Mutations in a minibinder designed against RimM

The target was the ribosome maturation factor RimM from Rickettsiales.

Target sequence: MSQDNNLILVGVISGAHGIKGDVLIRSFTKPFSNIFSLNITDIEGNKLKIKKITEKKQGTIISRIESCINRNQAESLKGTSLYCHKENMPKLDDDEYYYNDLKNIPIFNEEGQKIAIVLGIVNFGAGDIVDIKFDNNKEEMLPFTKQFFPKIEKDYIVLANSYLSMIK

Starting minibinder sequence: SVAAELNRLYEKAASYLEENPVSEKAELIFDHADYLLSAYRQQAAAGKENSPFNRALGEKVRELFEQFLAQ

Predicted complex (target, then binder):
């Protein structure tokens, strides 16, 4: 019997690509290509060796599955959920404790004005979320990525104006 | 359930994005929601679905997808 409680959903095969058995995989990891560094199984625990070919938009990636050599096989895999065992994911508690040194550091806009502080950082296995508190006491949960935080230093971080202009 | 509602909102937003050009602001809203949804799912799989943190996470994801769909 499968060990469903030990499996983390990390992607899905969304369709076939081409005639040589390539597939489209929608990745749920962050960054999207991280799925290719994981040990992937289906829900029954059968291993799938996947290889990245070409990234498309929004986490859809043209991929090759070692045992999948023609379009008929690729089409039969559509809808297959892709998993990684919990024990092979990064430890959340260790990473969360490690990031506690960032708690209360100031957050600046790109103009150098202090606008917020870090409340905490949580690692969830495929990426980090930073919890922040603006000077007006509003709290937000943001991806801890270059898109949102273009500059990260040990004693301060910068929040992107592209995000700040969106929330005015 | 919360998970089912978030999945429904995701499917609507992803389908819209697949079929339509959207502004840079709309893409940022979708990317924000999608990233947080990934975290929500991993917290749920870790047995933390109903923790205060994950409940707040789910509410933020819902707000962002609704904001995206209302554009």
């Amino acid at each position: 019997m499968s060990q469903d409680n030990n499996l983390i959903l990390v992607g899905v095969i969304s369709g076939a690509h081409g005639i040589k058995g390539d597939v489209l995989i929608r990745s749920f990891t962050k960054p999207f290509s991280n799925i290719f560094s994981l040990n992937i199984t289906d829900i029954e625990g059968n291993k799938l060796k996947i290889k990245k070919i070409t990234e498309k938009k929004q986490g859809t990636i043209i991929s090759r599955i070692e045992s999948c050599i023609n379009r008929n096989q690729a089409e039969s895999l559509k809808g297959t959920s892709l998993y990684c065992h919990k024990e092979n994911m990064p430890k959340l508690d260790d990473d969360e404790y490690y990031y506690n040194d960032l708690k209360n550091i100031p957050i600046f806009n790109e103009e150098g004005q202090k606008i917020a502080i870090v409340l905490g950082i949580v690692n969830f296995g495929a990426g980090d979320i930073v919890d922040i508190k603006f000077d007006n006491n509003k709290e937000e949960m943001l991806p801890f990525t270059k898109q949102f935080f273009p500059k990260i230093e040990k004693d301060y971080i910068v929040l992107a104006n592209s995000y700040l202009s969106m929330i005015k | 359930s919360v998970a089912a509602e978030l999945n429904r909102l995701y499917e609507k937003a992803a389908s819209y994005l697949e079929e339509n050009p959207v502004s840079e602001k709309a893409e940022l809203i979708f990317d924000h929601a999608d990233y947080l949804l990934s975290a929500y799912r991993q917290q749920a799989a870790a047995g933390k679905e109903n923790s205060p943190f994950n409940r707040a996470l789910g509410e933020k994801v819902r707000e962002l997808f609704e904001q995206f769909l209302a554009q």

All structures and effects were computed rather than measured, by comparing the predicted interfaces of the designs.

The first mutant carried Y35W in helix 2 of the binder. The original Tyr35 packed against target Lys30, Asp128, Ile129, Pro143 and Thr145 and hydrogen-bonded to the backbone of Asp128. The mutant was predicted to bind worse than the starting sequence, which remained the working design. Tryptophan still reached Lys30, Pro143 and Thr145 but lost Asp128 and Ile129, suggesting that the larger ring did not settle as well in this pose.

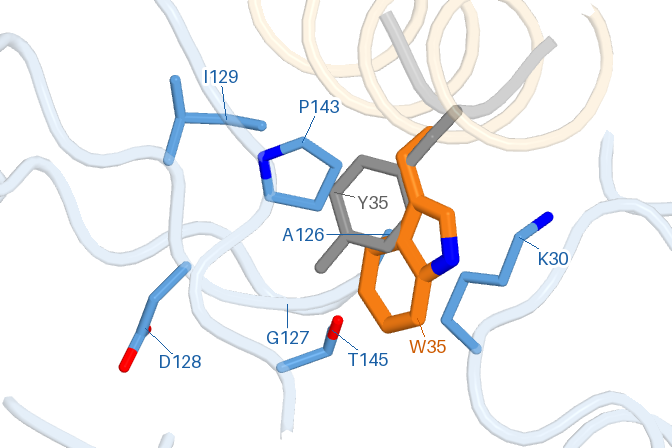
Y35W beside target Lys30, Asp128, Ile129, Pro143 and Thr145, with the old side chain in gray, the new one in orange and target residues in blue. In every panel, a dashed line is a polar contact in that particular model; the discussion ignores those that don't recur across predictions.

Y35F was next combined with A39P, which replaced a helix 2 alanine lying against target Phe124. The modelled interaction got weaker, and the binder could not be placed reliably. Phenylalanine lacks the tyrosine hydroxyl and proline tends to disrupt helices, so either mutation could have been responsible.

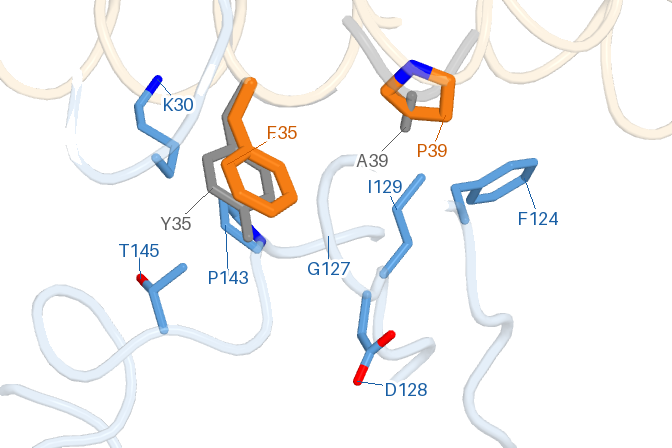
Y35F and A39P, with target Lys30, Phe124, Asp128, Ile129 and Pro143.

Y35W was then paired with R41L, at a helix 2 arginine that only grazed target Phe28. Predicted binding was about the same, and the working design was retained. The pose shifted, Leu41 packed on Phe28, and Trp35 now reached Ile129 and bonded to the Asp128 backbone. Binder Ser38 also packed on Phe28, while binder Asn7 and Gln42 gained hydrogen bonds to target Arg26 and the Leu9 backbone, respectively. Since Y35W alone had been unfavorable, R41L appeared to compensate, perhaps by favoring a pose that accommodated the larger ring.

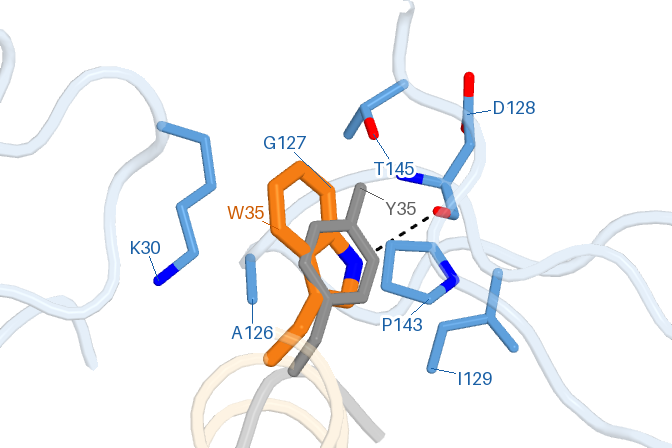
Y35W in the double mutant, with target Lys30, Gly127, Asp128, Ile129, Pro143 and Thr145.

L36K replaced a helix 2 leucine that packed on target Ile129. This mutant was predicted to bind far worse, and no dependable pose emerged. A likely reason was the cost of removing water from a charged amine at a hydrophobic contact.

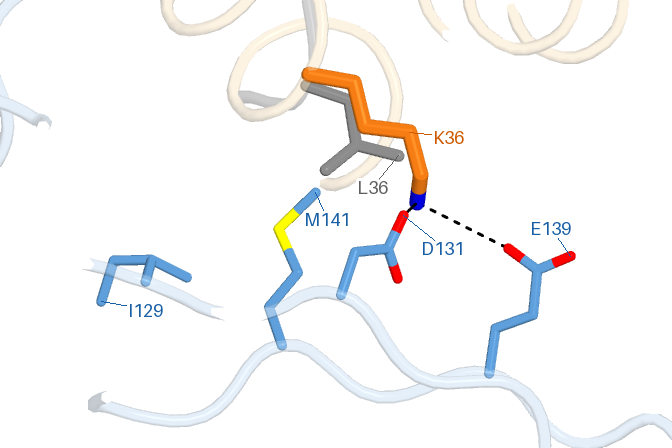
L36K, with target Ile129, Asp131, Glu139 and Met141.

L36A shortened the same side chain, the one resting on target Ile129, to a methyl group. The modelled interaction weakened. Ala36 made only marginal contact with Ile129, which suggested that the position needed reach as well as nonpolar character.

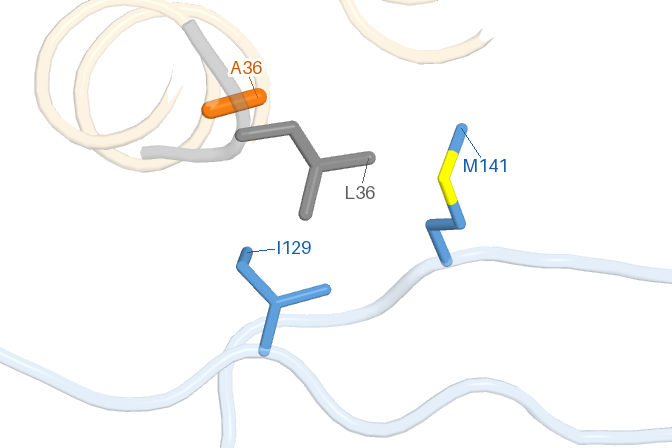
L36A, with target Ile129 and Met141.

H32A and D34E were introduced together in helix 2. Binder His32 had hydrogen-bonded to the backbone of target Met141 and packed on Pro143 and Phe148, while binder Asp34 had formed a salt bridge with target Lys30. The pair was predicted to bind worse, and its placement was uncertain. Alanine offered neither the ring nor the side-chain hydrogen bond of histidine, and the longer glutamate might have misplaced the charge, but these effects could not be separated.

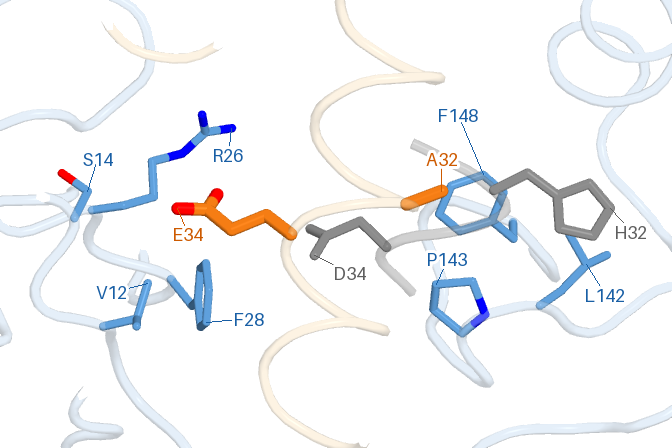
H32A and D34E, with target Arg26, Phe28, Leu142, Pro143 and Phe148.

Another mutant combined E18D in helix 1 with Q43L in helix 2. Glu18 had no consistent partner on the target, and Gln43 only brushed target Phe124. The modelled interaction got stronger, and this mutant became the working design. Asp18 formed a salt bridge with target Arg26, and Leu43 packed on Phe124. The shorter acid may have held its charge in a better position, and leucine probably suited the aromatic ring better than a polar amide did. Neither mutation was tested alone.

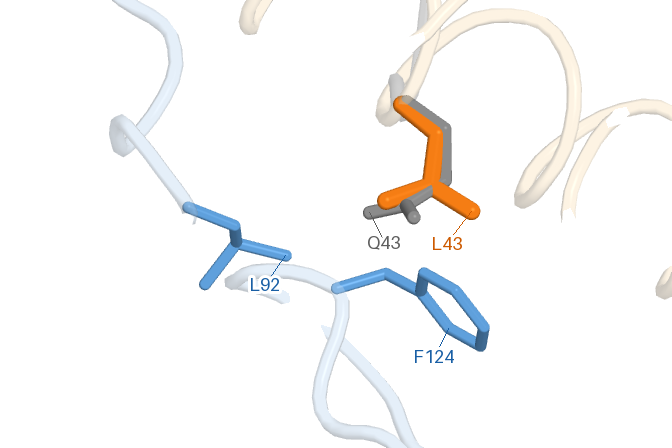
Q43L, with target Leu92 and Phe124, the old binder being laid onto the new pose.

S38D altered a helix 2 serine that hydrogen-bonded to the backbone of target Phe28 and packed on target Lys30. Predicted binding was far worse than for the new working design. Asp38 made only glancing contact with target Phe28, Thr29, Lys30 and Phe124, and binder Asp31 lost its hydrogen bond to target Gln147. A serine hydroxyl can donate a hydrogen bond to a backbone carbonyl, whereas a carboxylate cannot, which may explain why acid did not suit the site despite the nearby lysine.

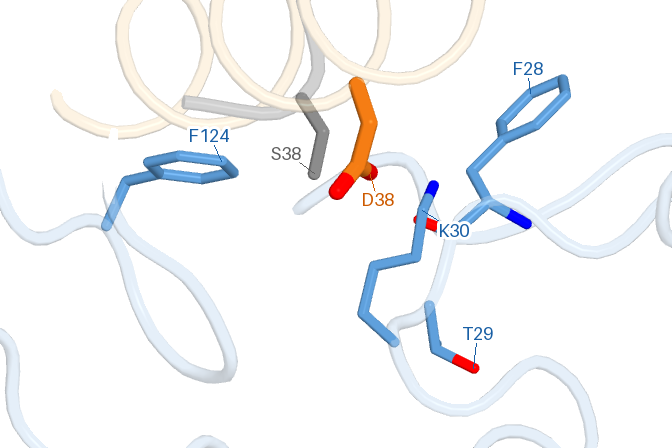
S38D, with target Phe28, Thr29, Lys30 and Phe124.

E27N changed a helix 2 glutamate that lay just within reach of target Gln58. The modelled interaction was essentially unchanged, and the mutation was not adopted. Asn27 hydrogen-bonded to Gln58, and the backbone of binder Ala45 bonded to target Lys86. These bonds may have done little more than replace bonds to water.

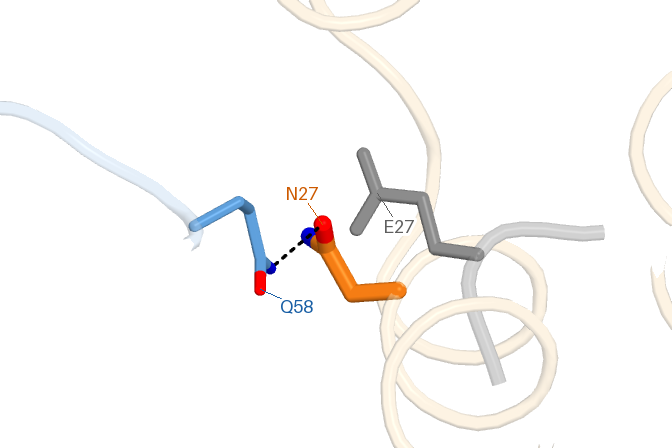
E27N, with target Gln58.

Y10W was tested with Y35L. Tyr10, in helix 1, packed on target Arg26 and Phe28, and Tyr35 still held its site around target Ile129 and Pro143. The mutant was predicted to bind far worse. Trp10 lay against target Val12 and Arg26, while Leu35 kept only Lys30 and Pro143 and lost the Asp128 backbone bond. Binder Arg41 gained packing on target Leu9, but binder Asp18 and Asp34 lost their salt bridges, and Asp31 lost a hydrogen bond to target Gln58. Leucine probably filled the tyrosine site poorly, although Y10W may also have contributed.

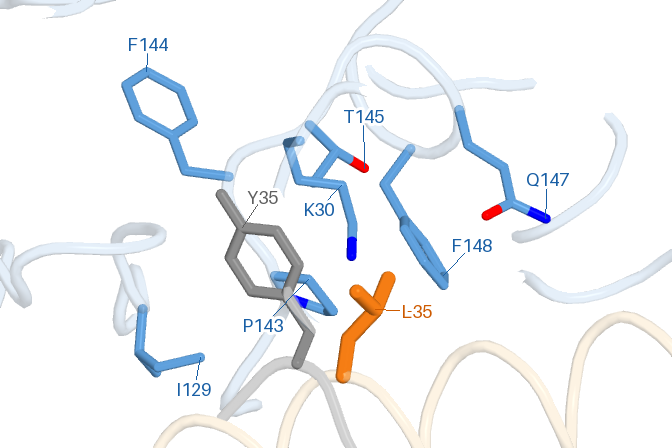
Y35L, with target Lys30, Ile129, Pro143, Thr145 and Phe148.

A39L enlarged the alanine that sat against target Phe124 and Ile129. The modelled interaction got much weaker. Leu39 touched Ile129 but not Phe124, and binder Phe53 came away from target Val122. There appeared to be room for only a small side chain, with leucine holding the surfaces apart.

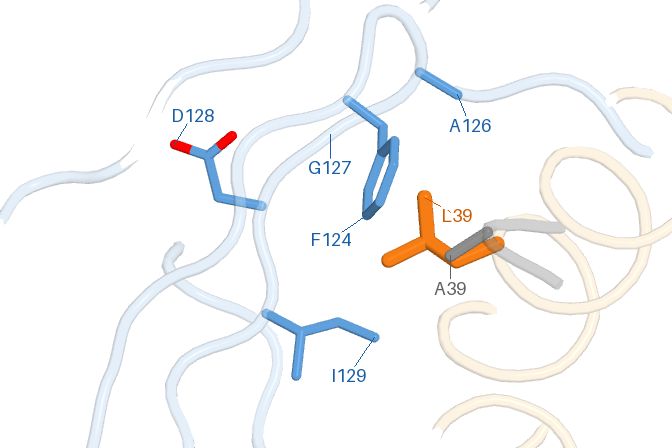
A39L, with target Phe124, Ala126, Gly127, Asp128 and Ile129.

Y35V and L36A together reduced two neighboring side chains that both packed on target Ile129. This mutant was predicted to bind far worse and could not be docked with confidence. L36A had already been unfavorable in the starting design. Valine, which is short and favors helices only weakly, probably added to the loss by vacating much of the tyrosine site.

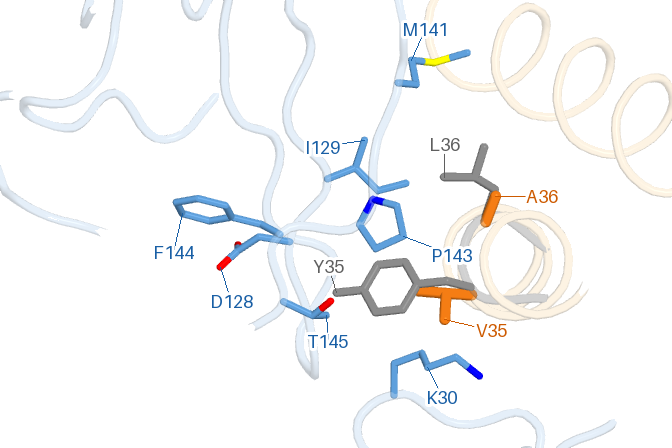
Y35V and L36A laid onto the earlier design's pose, with target Lys30, Asp128, Ile129, Met141 and Pro143.

Q42F replaced a helix 2 glutamine in contact with target Phe124. Predicted binding stayed about level, so the glutamine was kept. Phe42 spread across target Met89, Pro90, Leu92, Phe124 and Gly125. The site evidently had room for a ring, but the contacts did not explain why the broader packing brought no gain.

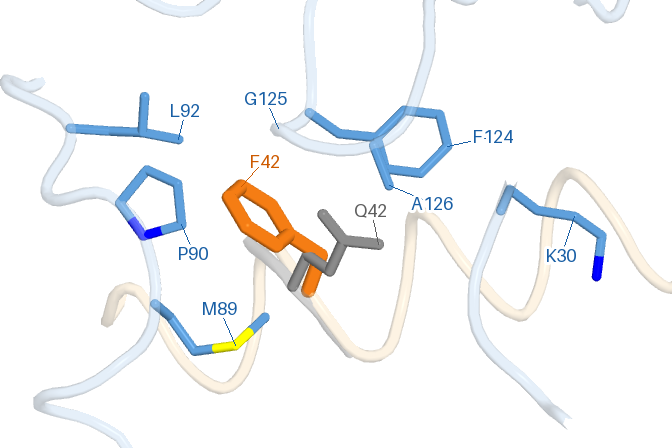
Q42F, with target Met89, Pro90, Leu92, Phe124 and Gly125.

In helix 3, L57R replaced a leucine that packed on target Ile129 and Met141. The mutant was predicted to bind far worse. Arg57 retained both contacts and reached target Phe124, and binder Arg41 gained target Leu9. However, binder Phe53 lost target Val122 and Met141, and binder Asp31 lost its bond to target Gln58. The arginine formed no salt bridge, so it probably left an unpaired charge on a hydrophobic patch while disturbing its neighbor.

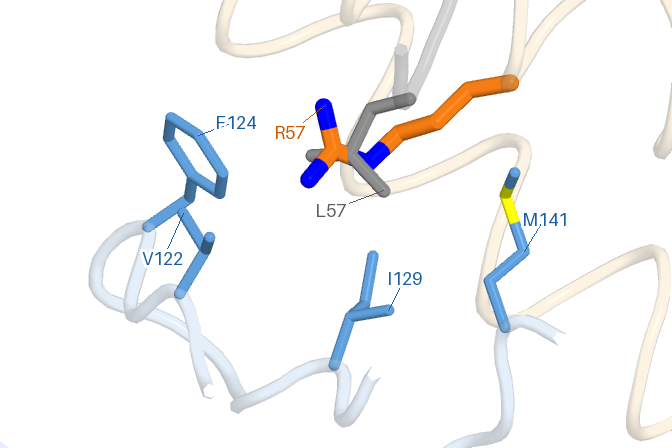
L57R, with target Val122, Phe124, Ile129 and Met141.

L17K and L43V were made together. Leu17, in helix 1, packed on target Gln58, and Leu43 on target Phe124. The modelled interaction became weaker. Lys17 kept its packing and added a hydrogen bond to Gln58, and Val43 still touched Phe124, but binder His32 lost contact with target Leu142. Valine may have covered the ring less well than leucine, though the contacts did not clearly implicate either mutation.

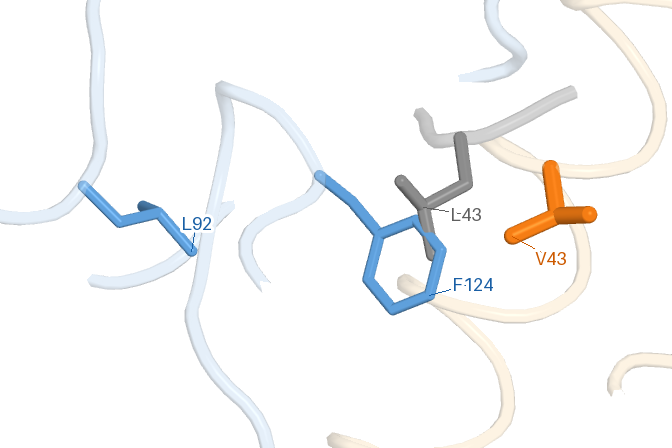
L43V, with target Leu92 and Phe124.

L36I was combined with A46I. Leu36 rested on target Ile129, while Ala46, also in helix 2, lightly touched target Pro90, Lys91 and Leu92. Binding was predicted to be far worse. Ile36 still met Ile129 and Ile46 packed on Leu92, yet binder Asp31, His32 and Phe53 lost their respective contacts with target Gln58, Leu142 and Met141. Branching near the backbone at position 36 or added bulk at position 46 could have changed how the helix sat.

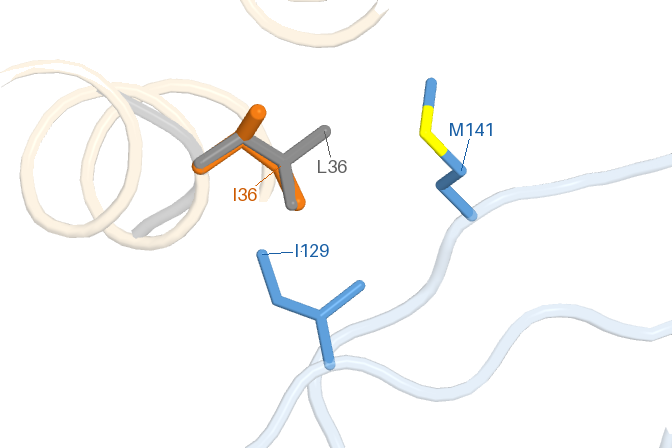
L36I, with target Ile129 and Met141.

F53R replaced the helix 3 phenylalanine that packed on target Val122 and Met141. The mutant was predicted to bind better and became the working design. Arg53 lay against target Phe124 and formed a salt bridge with target Asp131. Binder Leu28 and Tyr35 gained packing on target Ser162 and Gly127, respectively, and binder Ser38 hydrogen-bonded to target Lys30. Meanwhile, binder Ala39 lost Phe124 and Ile129, and Leu57 lost Ile129. Unlike the arginine at position 57, this one found an acidic partner, which probably helped outweigh the lost packing.

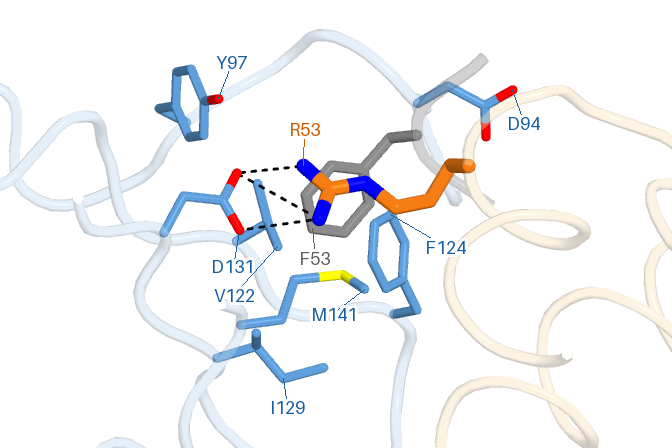
F53R, with target Val122, Phe124, Asp131 and Met141.

Q42E was paired with S51K. Gln42 now packed on target Gly125 and Ala126, whereas Ser51, in a binder loop, had no lasting target contact. The modelled interaction got much weaker. Glu42 lay against target Phe124, Gly125 and Ala126, and Lys51 found no steady partner. Binder Tyr10 lost its hydrogen bond to target Arg26, and binder His32 lost target Leu142. An unpaired acid on this largely nonpolar loop was a plausible cause, since neutral phenylalanine had been tolerated, but an indirect effect of S51K was not excluded.

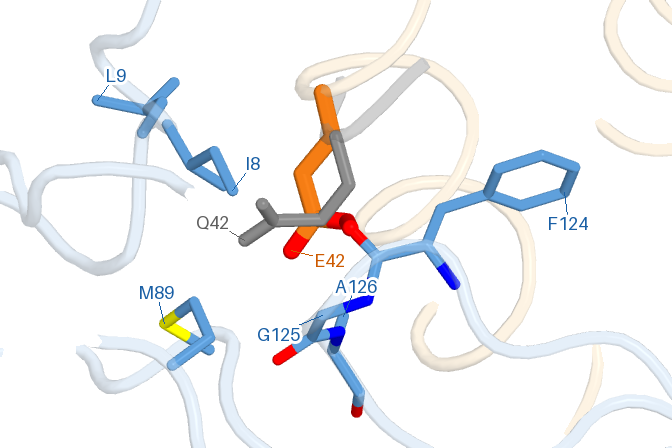
Q42E, with target Met89, Phe124, Gly125 and Ala126.

E27L and L28A changed adjacent residues in helix 2. Binder Glu27 by then formed a salt bridge with target Lys57, and binder Leu28 packed among target Gln147, Phe148, Ser162, Tyr163 and Met166. The mutant was predicted to bind worse and was not kept. Leu27 packed on target Gln58 in place of the salt bridge, and Ala28 retained only Met166. Binder Arg53 gained a salt bridge with target Glu96, but Ser38 lost its bond to target Lys30. Emptying the leucine site was a likely cause, although the lost charge pair may also have mattered.

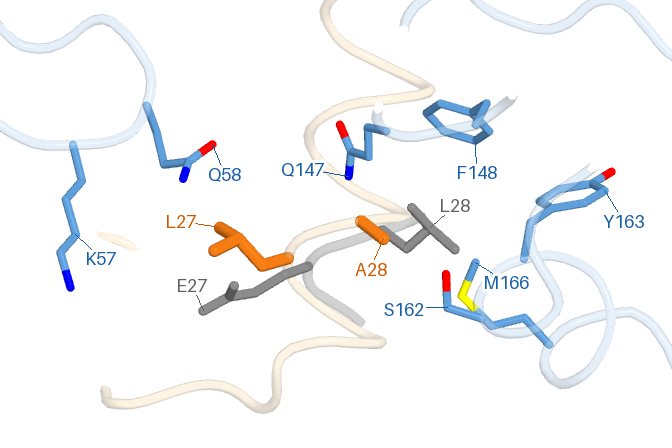
L28A and E27L, with target Lys57, Gln58, Gln147, Phe148, Tyr163 and Met166.

The best design overall carried E18D, Q43L and F53R. It had a confidently modelled interface and was predicted to bind far better than the starting design.

Final sequence: SVAAELNRLYEKAASYLDENPVSEKAELIFDHADYLLSAYRQLAAAGKENSPRNRALGEKVRELFEQFLAQ

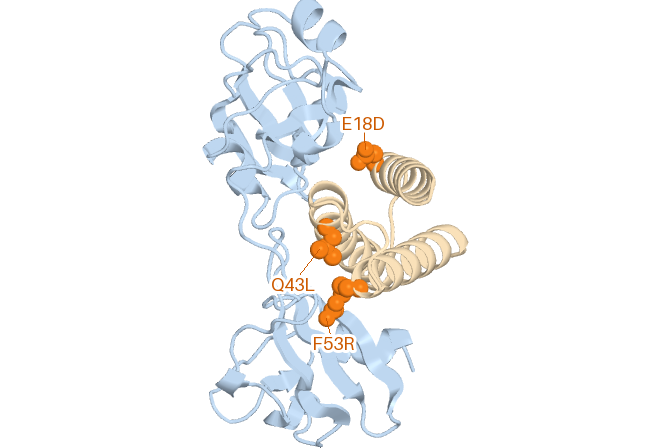
The final complex, with the target in pale blue, the binder in pale orange and the side chains that differ from the start as orange spheres.

Taken together, the predictions favored an interface carried mainly by binder helix 2. Tyr35 lay between target Lys30, Ile129 and Pro143 and bonded to the Asp128 backbone, and no replacement improved on it. Leucine suited position 36 against target Ile129 and Met141, position 57 against Met141, and position 43 against Phe124. Ser38 supplied a small hydrogen-bonding group for the target Phe28 backbone, and position 39 favored a small side chain. Binder Leu28 and His32, both against target Phe148, appeared worth keeping, although each was changed only in a double mutant.

Around this core, the predictions favored charges with an opposite partner. Binder Asp18, Glu27, Asp34, Arg53 and Lys60 paired with target Arg26, Lys57, Lys30, Asp131 and Glu140, respectively. They disfavored positive charge at binder positions 36 and 57, acid at 38 and possibly 42, extra bulk at 39, and shorter side chains at 36 and probably 35. Added contacts alone, as with Asn27 and Phe42, were not enough to strengthen the modelled interaction.